# Side-chain replacements in a minibinder against a Micromonospora cellulose-binding domain-containing protein

The target is a cellulose-binding domain-containing protein from Micromonospora.

Target sequence: MRLIPSRRAALFAAITATTLVAGTLTAVTAAAAATGCRVDYRITNQWGGGFGADITITNLGDPVNGWTLTWSYTAGQQVAQAWNATVSQSGAQVTARDAGHNARIDTNGTANFGFNGSWNDRSNPVPDSFALNGTTCTGTANPTTSPPPST

Starting binder sequence: GDEDEEDESEGELSKEQMKAMMKIFNKAAQLIQAKAKAKGKMSNVNRLARLLQRAMAEIKSPKEFEKYAKKVIKMV

Predicted starting complex, target first:
Amino acid sequence: MRLIPSRRAALFAAITATTLVAGTLTAVTAAAAATGCRVDYRITNQWGGGFGADITITNLGDPVNGWTLTWSYTAGQQVAQAWNATVSQSGAQVTARDAGHNARIDTNGTANFGFNGSWNDRSNPVPDSFALNGTTCTGTANPTTSPPPST
Amino acid sequence: GDEDEEDESEGELSKEQMKAMMKIFNKAAQLIQAKAKAKGKMSNVNRLARLLQRAMAEIKSPKEFEKYAKKVIKMV
């Protein structure tokens, strides 16, 4: 009975046919790609030593209930007074947390907050990236001081 | 004396005005949030803060800005 070559071939084929995992991984990969966020960082006003900013978070992933937005400044900017968020800072690292009433962001929903901060009168670059609940976002804001149109 | 330029005296007038307007803004933002929380109207805070940010770009007098900020606080 020549089952030995057939069994080894069938066993390897059956084990390598754990393509079930590959199909499952494909579905999981697509879901993971949908978990992003985008941040619109807008400088609303800038003067000697100070600036105002308006931040809009767009959640591209599953709904969140409670958010933390983090970013790093590259030019010594400091956050001073914020609204619609509680902001803390350690060196270059900034952490903004929801204010409770805006803690929920549905898929494709937004949350908005703002702050005034300080800068060195030389450079006030937009942060390179933002993370929402530890997930890096894809969007960046305009670095200019153009105000949005009135509503 | 190569650093005795009067940059600070000229900048102090504009710098002092902007510093004063920043103080007014920060206090107004705190009051808006406190009042909105008490009234259950926290959804209005962003709109009102944006009104203040726009006004800060347009109004160059701390006294005029303070008058406007008081009006915005009443809108809560």
């Amino acid at each position: 009975m020549r089952l030995i070559p057939s069994r080894r071939a069938a066993l390897f084929a059956a084990i390598t046919a754990t393509t079930l995992v590959a199909g499952t991984l494909t579905a999981v990969t697509a879901a993971a790609a949908a978990t992003g966020c985008r941040v619109d960082y807008r400088i609303t006003n800038q003067w000697g030593g100070g600036f105002g900013a308006d931040i809009t978070i767009t959640n591209l992933g599953d709904p969140v209930n409670g958010w933390t937005l983090t970013w790093s400044y590259t030019a010594g900017q400091q956050v001073a007074q914020a609204w619609n968020a509680t902001v803390s800072q350690s060196g270059a690292q900034v952490t903004a947390r929801d204010a409770g009433h805006n803690a929920r962001i549905d898929t494709n929903g937004t949350a908005n907050f703002g702050f005034n901060g300080s800068w060195n009168d030389r450079s006030n670059p937009v942060p390179d990236s933002f993370a929402l609940n530890g997930t890096t976002c894809t969007g960046t804001a305009n670095p200019t001081t153009s105000p949005p149109p009135s509503t | 004396g190569d650093e005795d330029e009067e940059d600070e005296s000229e900048g102090e007038l504009s710098k002092e005005q902007m510093k004063a307007m920043m103080k007014i803004f920060n206090k107004a933002a705190q009051l808006i949030q406190a009042k909105a929380k008490a009234k259950g109207k926290m959804s209005n805070v962003n709109r009102l803060a944006r009104l203040l940010q726009r006004a800060m770009a347009e109004i160059k007098s701390p006294k005029e800005f303070e008058k406007y900020a008081k009006k915005v606080i009443k809108m809560v």

All structures and changes in binding described here are computed predictions, not measurements.

## The region around target W83, N112 and D54

The binder replacement A29L is predicted to be neutral. In the parent sequence, A29 lies in helix 1 against target W83. Leucine offers the indole ring more nonpolar surface, but the variant cannot be placed reliably on the target, so its contacts are unknown. It is not kept.

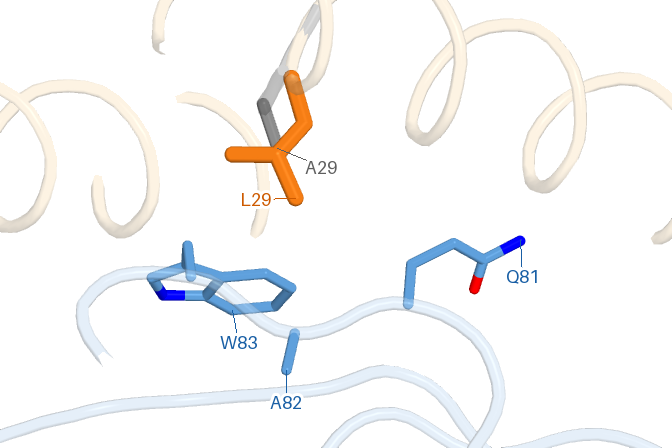
Binder replacement A29L near target Q81, A82 and W83, with the old side chain in gray, the new one in orange and target residues in blue. Dashes in these pictures mark polar contacts in a single prediction; only those that persist from model to model count as bonds in the text.

A29F+N46L is expected to reduce affinity. The variant puts a bulky ring where alanine meets target W83 and removes the helix 2 amide that hydrogen-bonds to target N112, a bond the leucine side chain cannot make. Crowding or the lost bond could be responsible, but no dependable binding geometry emerges.

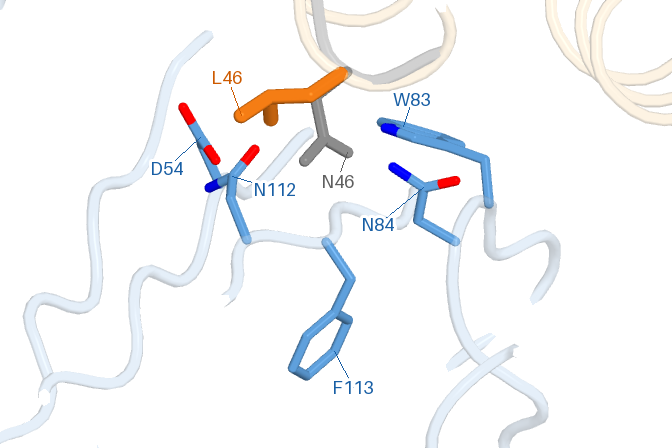
N46L near target W83, N84 and N112, with the variant laid onto the earlier design's pose.

With R50K, no appreciable change in affinity is predicted. Binder R50, in helix 2, forms a salt bridge with target D54. Lysine preserves the positive charge, although the modelled complex is too uncertain to show whether the bridge survives. Arginine stays.

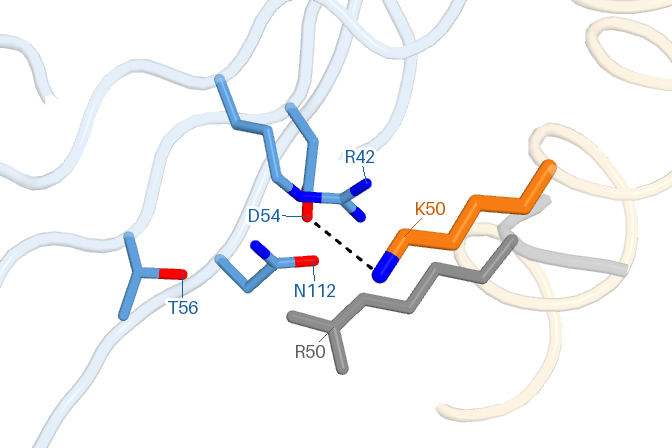
R50K with target R42, D54, T56 and N112.

Q33W+V45S is predicted to destabilize the complex. Binder Q33 rests on target W83 and hydrogen-bonds to the backbone of N84, while binder V45 lies against N84. Tryptophan may be too large to reproduce the glutamine's bond, and serine offers less packing surface than valine. The variant's position is unresolved, and the two effects cannot be separated.

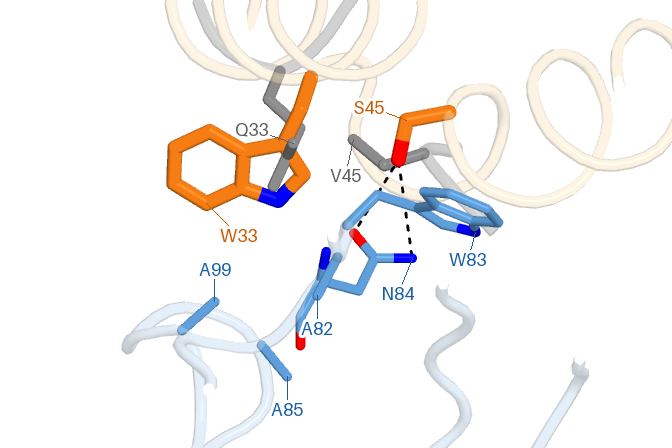
Q33W+V45S with target A82, W83, N84, A85 and A99.

The pair M42D+N46Y is predicted to be deleterious. Binder M42 in helix 2 contacts target H101 and hydrogen-bonds to it through the backbone, and binder N46 bonds to target N112. A short carboxylate replaces the methionine's nonpolar chain and a large ring replaces the amide. Either could disturb the fit, but the new contacts cannot be established.

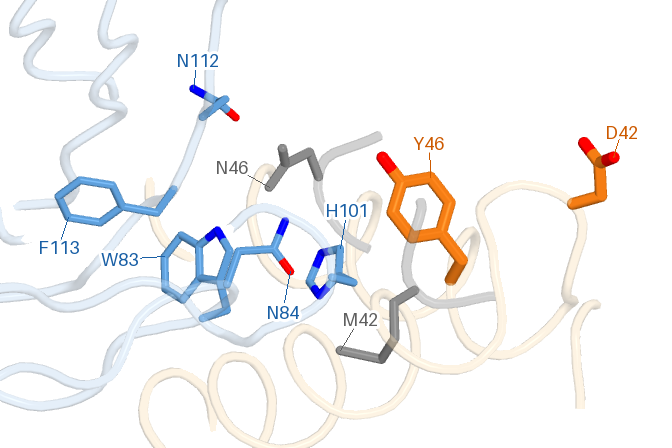
M42D+N46Y near target N84, H101 and N112, with the variant laid onto the earlier design's pose.

M22G+Q53N is expected to lower affinity. Binder M22 in helix 1 covers target W47 and N116. Binder Q53 in helix 2 lies against target T44 and W83 and hydrogen-bonds to the backbone of A53. Glycine removes a side chain and favors helices poorly, while asparagine shortens the amide's reach by one carbon. Both are plausible costs, though the variant has no well-defined pose in which to check them.

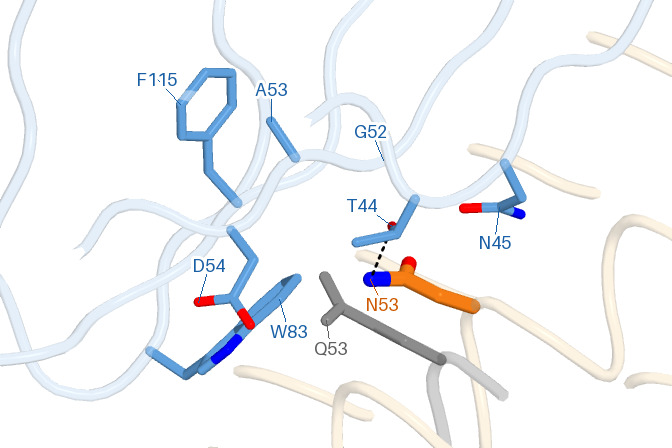
Q53N with target T44, A53, W83 and neighboring residues.

On its own, N46T is predicted to destabilize the complex. The parent asparagine both touches and hydrogen-bonds to target N112. Threonine can also form hydrogen bonds, but its branch next to the backbone may suit this helical position poorly or misdirect the hydroxyl. This remains an inference, since the binder's placement is uncertain.

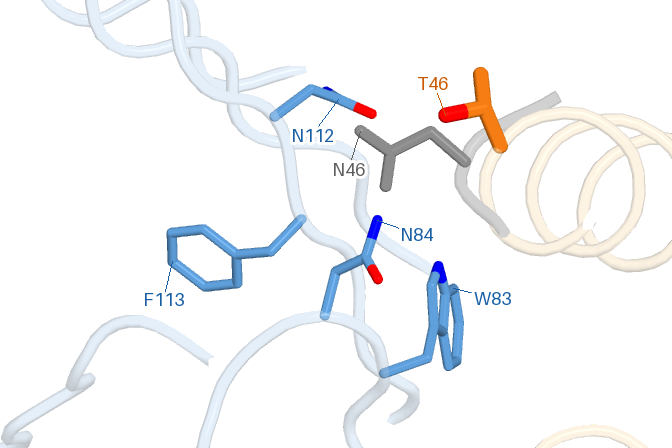
N46T near target W83, N84 and N112, with the variant laid onto the earlier design's pose.

A29L+R54E is predicted to be neutral. Here binder L29 is seen against target W83, the same partner that alanine has. Binder position 54 in helix 2 exchanges a glancing contact with target S150 for one with N45, so the charge reversal seems to fall at the margin of the interface. The starting design remains the parent sequence.

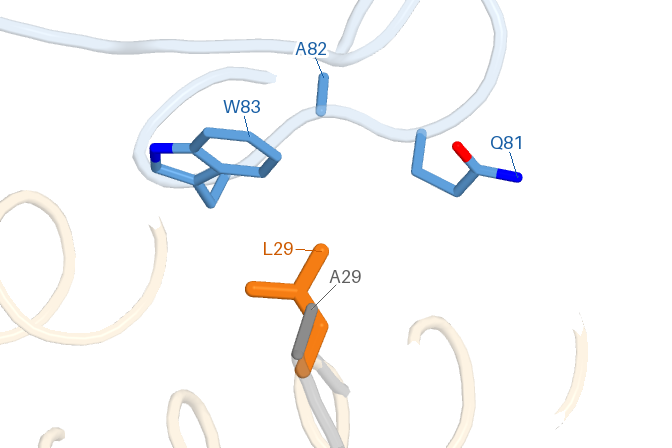
A29L near target Q81, A82 and W83, with the old binder laid onto the new pose.

## Target W47 and H101

M18Y+A49M is expected to enhance affinity. Binder position 18 in helix 1 keeps its contact with target W47, now through an aromatic ring, and position 49 in helix 2 keeps its contact with target W83 through a longer, flexible side chain. Both may cover their tryptophan more fully, although their separate shares of the gain are unknown. This variant becomes the parent sequence.

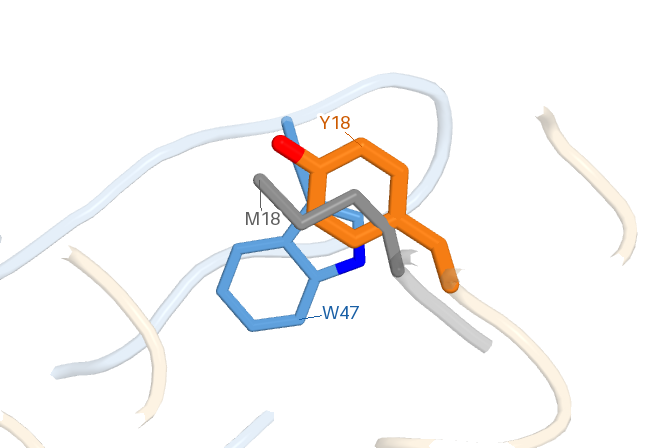
M18Y with target W47.

For S43N, the predicted affinity is essentially unchanged. Serine and asparagine at this helix 2 position both just graze target H101, consistent with a peripheral site that accepts either small polar residue. Serine is retained.

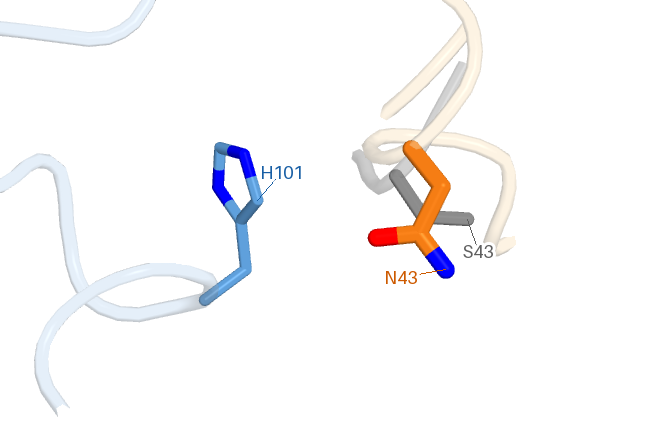
S43N with target H101.

Y18Q is predicted to be deleterious. The binder's glutamine lies against target G48 and no longer contacts W47. A hydrogen bond appears elsewhere, between binder Q53 and target T44, but apparently does not compensate for removing the ring from the tryptophan.

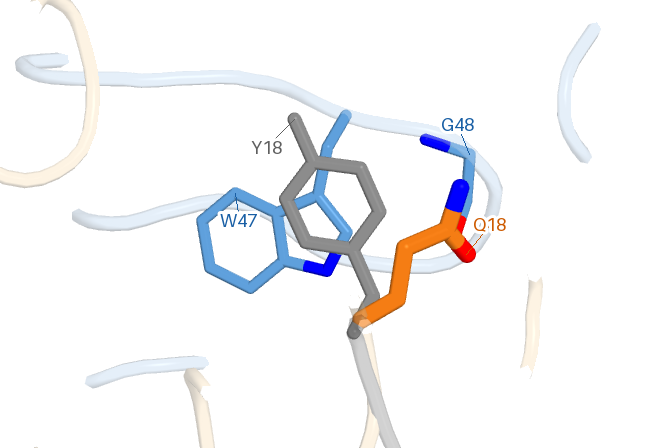
Y18Q with target W47 and G48.

The combination M42N+A57H is expected to reduce affinity. Asparagine shortens the binder side chain that meets target H101 and makes it polar, while histidine adds a ring in helix 2 where alanine sits against target N45. No trustworthy pose is obtained. Both variants that replace M42 do worse than their parents, but each carries a second replacement that could be the cause.

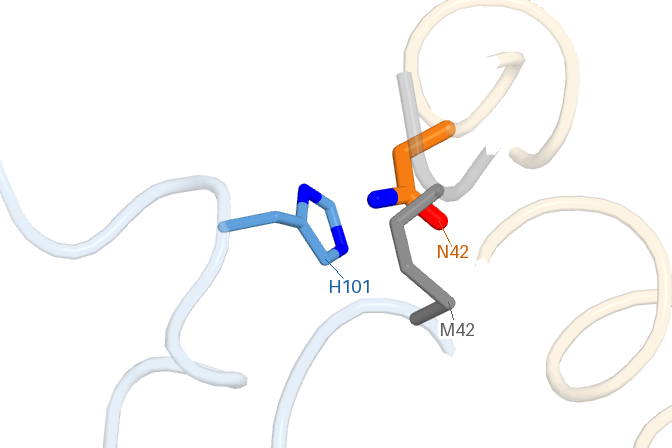
M42N with target H101.

Y18T is predicted to destabilize the complex. Threonine still touches target W47, and new contacts form elsewhere: binder V45 meets target W83, binder N46 meets target N84, and binder Q53 hydrogen-bonds to target T44. Taken with Y18Q, this suggests that a broad surface against W47 matters more than simply reaching it. Tyrosine stays.

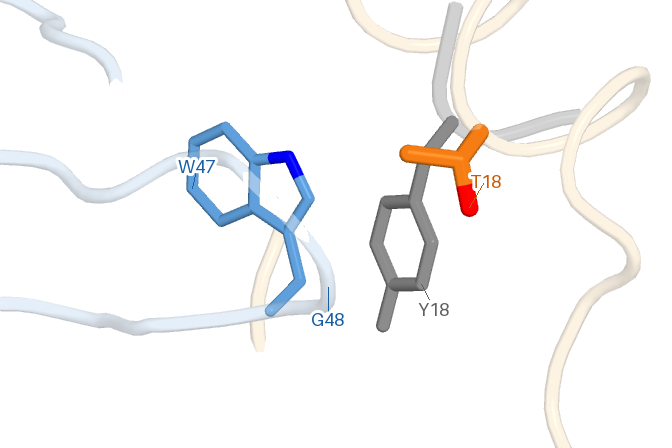
Y18T with target W47 and G48.

## Target D54 and Q81

R50K, now made in the parent sequence carrying Y18 and M49, is expected to reduce affinity sharply. The arginine again pairs with target D54, and the lysine variant again has no reliable pose. Lysine lacks the flat guanidinium group that can make several hydrogen bonds at once. Because the same replacement is predicted to be neutral in the starting design, any advantage of arginine appears to depend on the rest of the binder.

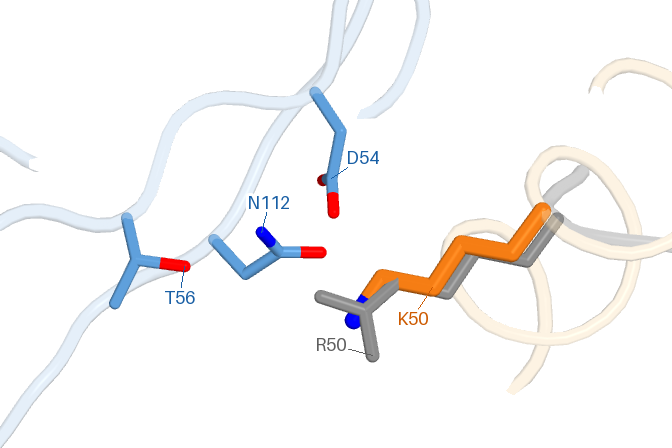
R50K with target D54, T56 and N112.

N26S is predicted to be deleterious. Both asparagine and serine at this helix 1 position contact target Q81, but the binder shifts on the target in the variant. The smaller side chain may support the original arrangement less well.

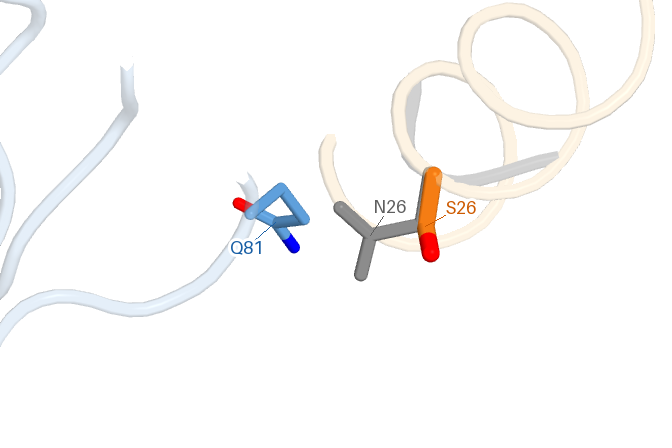
N26S near target Q81, with the old binder laid onto the new pose.

With N26L, the complex is predicted to be strongly destabilized, and the binder can no longer be placed with confidence. Leucine is close to asparagine in size and shape but presents a nonpolar tip to target Q81. Together, the two replacements suggest that both size and polarity matter here, and asparagine is kept.

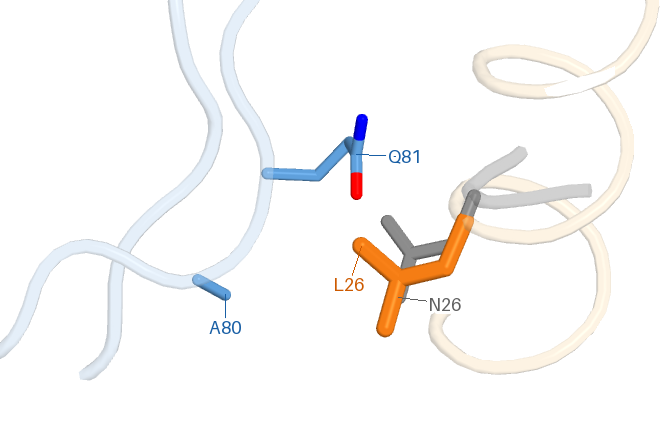
N26L with target A80 and Q81.

## The binder's N-terminal loop and the face of helix 2

E10G is predicted to be beneficial. Neither glutamate nor glycine at this binder loop position makes a lasting contact with the target. The replacement removes a charge from a very acidic stretch and adds flexibility, but the contacts do not explain the gain. G10 is carried forward in the parent sequence.

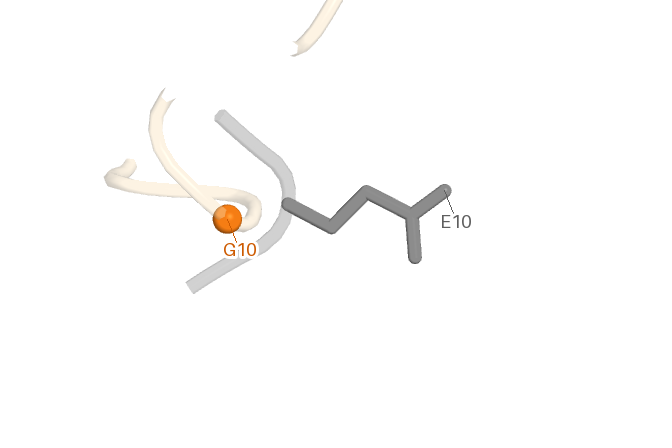
E10G, with no target residue close enough to be drawn.

N26Q+Q53W is expected to cause a large loss of affinity. The first replacement lengthens the binder amide beside target Q81. The second puts a bulky indole where glutamine fits against target T44 and W83 and bonds to the backbone of A53. Crowding and loss of that bond are plausible, but the geometry is undetermined and neither replacement can be singled out.

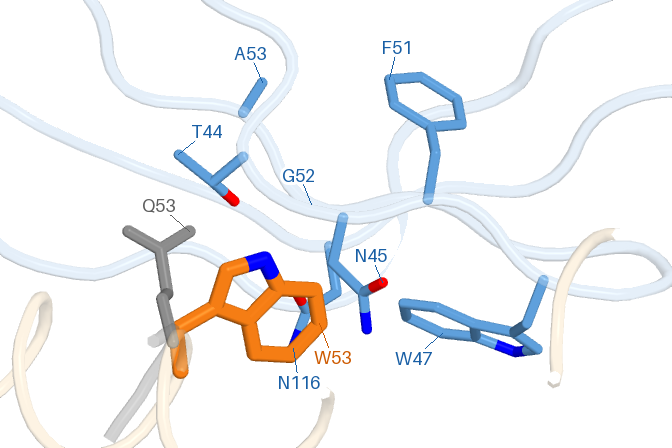
Q53W near target T44, W47 and A53, with the variant laid onto the earlier design's pose.

N46S is expected to enhance affinity greatly. The binder's serine preserves the contact and hydrogen bond with target N112 and adds a hydrogen bond to target N84. A small, unbranched hydroxyl side chain seems able to engage both asparagines. Threonine's extra methyl group may prevent that fit, although it is tested in an earlier parent sequence. S46 is kept.

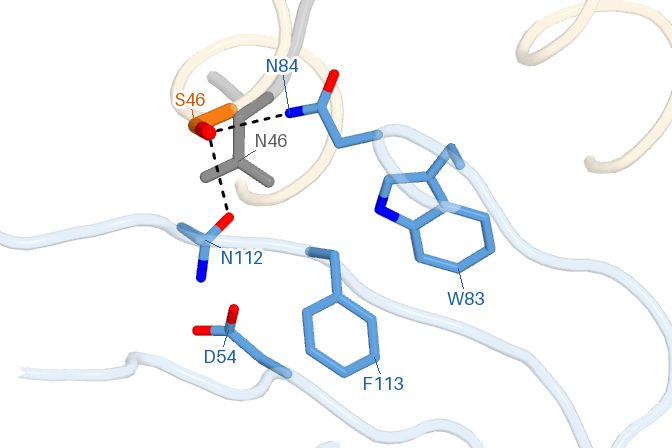
N46S with target D54, W83, N84, N112 and F113.

## The resulting interface

The best design is the starting binder with E10G+M18Y+N46S+A49M. It is predicted to bind far more strongly than the start, and its interface is modelled with confidence.

Final binder sequence: GDEDEEDESGGELSKEQYKAMMKIFNKAAQLIQAKAKAKGKMSNVSRLMRLLQRAMAEIKSPKEFEKYAKKVIKMV

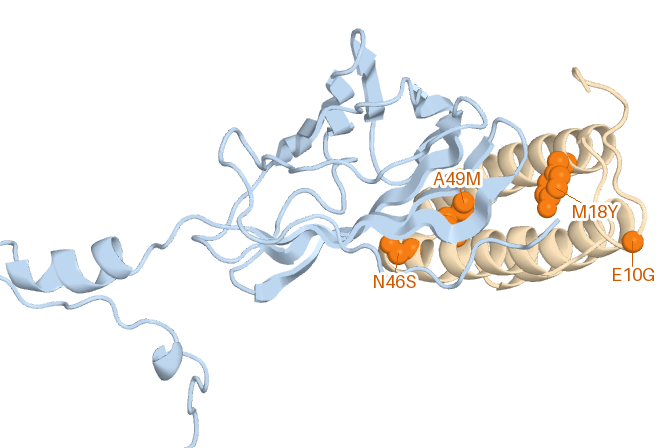
The whole final complex, with the target in pale blue, the binder in pale orange and the side chains that differ from the start as orange spheres.

The predictions favor a binder that covers the target's two interface tryptophans with substantial side chains. Binder Y18, M22 and M56 lie against target W47, and binder F25, Q33, M49 and Q53 lie against target W83. Tyrosine is preferred to glutamine or threonine at position 18, while methionine at 49 is supported only jointly with that tyrosine. Leucine at 29 brings no evident benefit.

Around these rings, the predictions favor polar side chains of particular sizes. Binder position 46 does best with serine, which bonds to target N84 and N112. Position 50 suits arginine, which in the final design forms a salt bridge with target D54 and a hydrogen bond to T56. Position 26 prefers asparagine beside target Q81. Binder Q33 and Q53 bond to the target backbone at N84 and A53, and binder M42, V45 and A57 contact target H101, N84 and N45, respectively. These five appear worth preserving, although each is replaced only as part of a pair. Away from the interface, glycine is favored over glutamate at binder position 10.

The predictions argue against smaller polar residues at binder position 18, serine or leucine at 26, threonine at 46 and, once Y18 and M49 are present, lysine at 50. Paired replacements also give reason for caution with large rings at 29, 33, 46 and 53.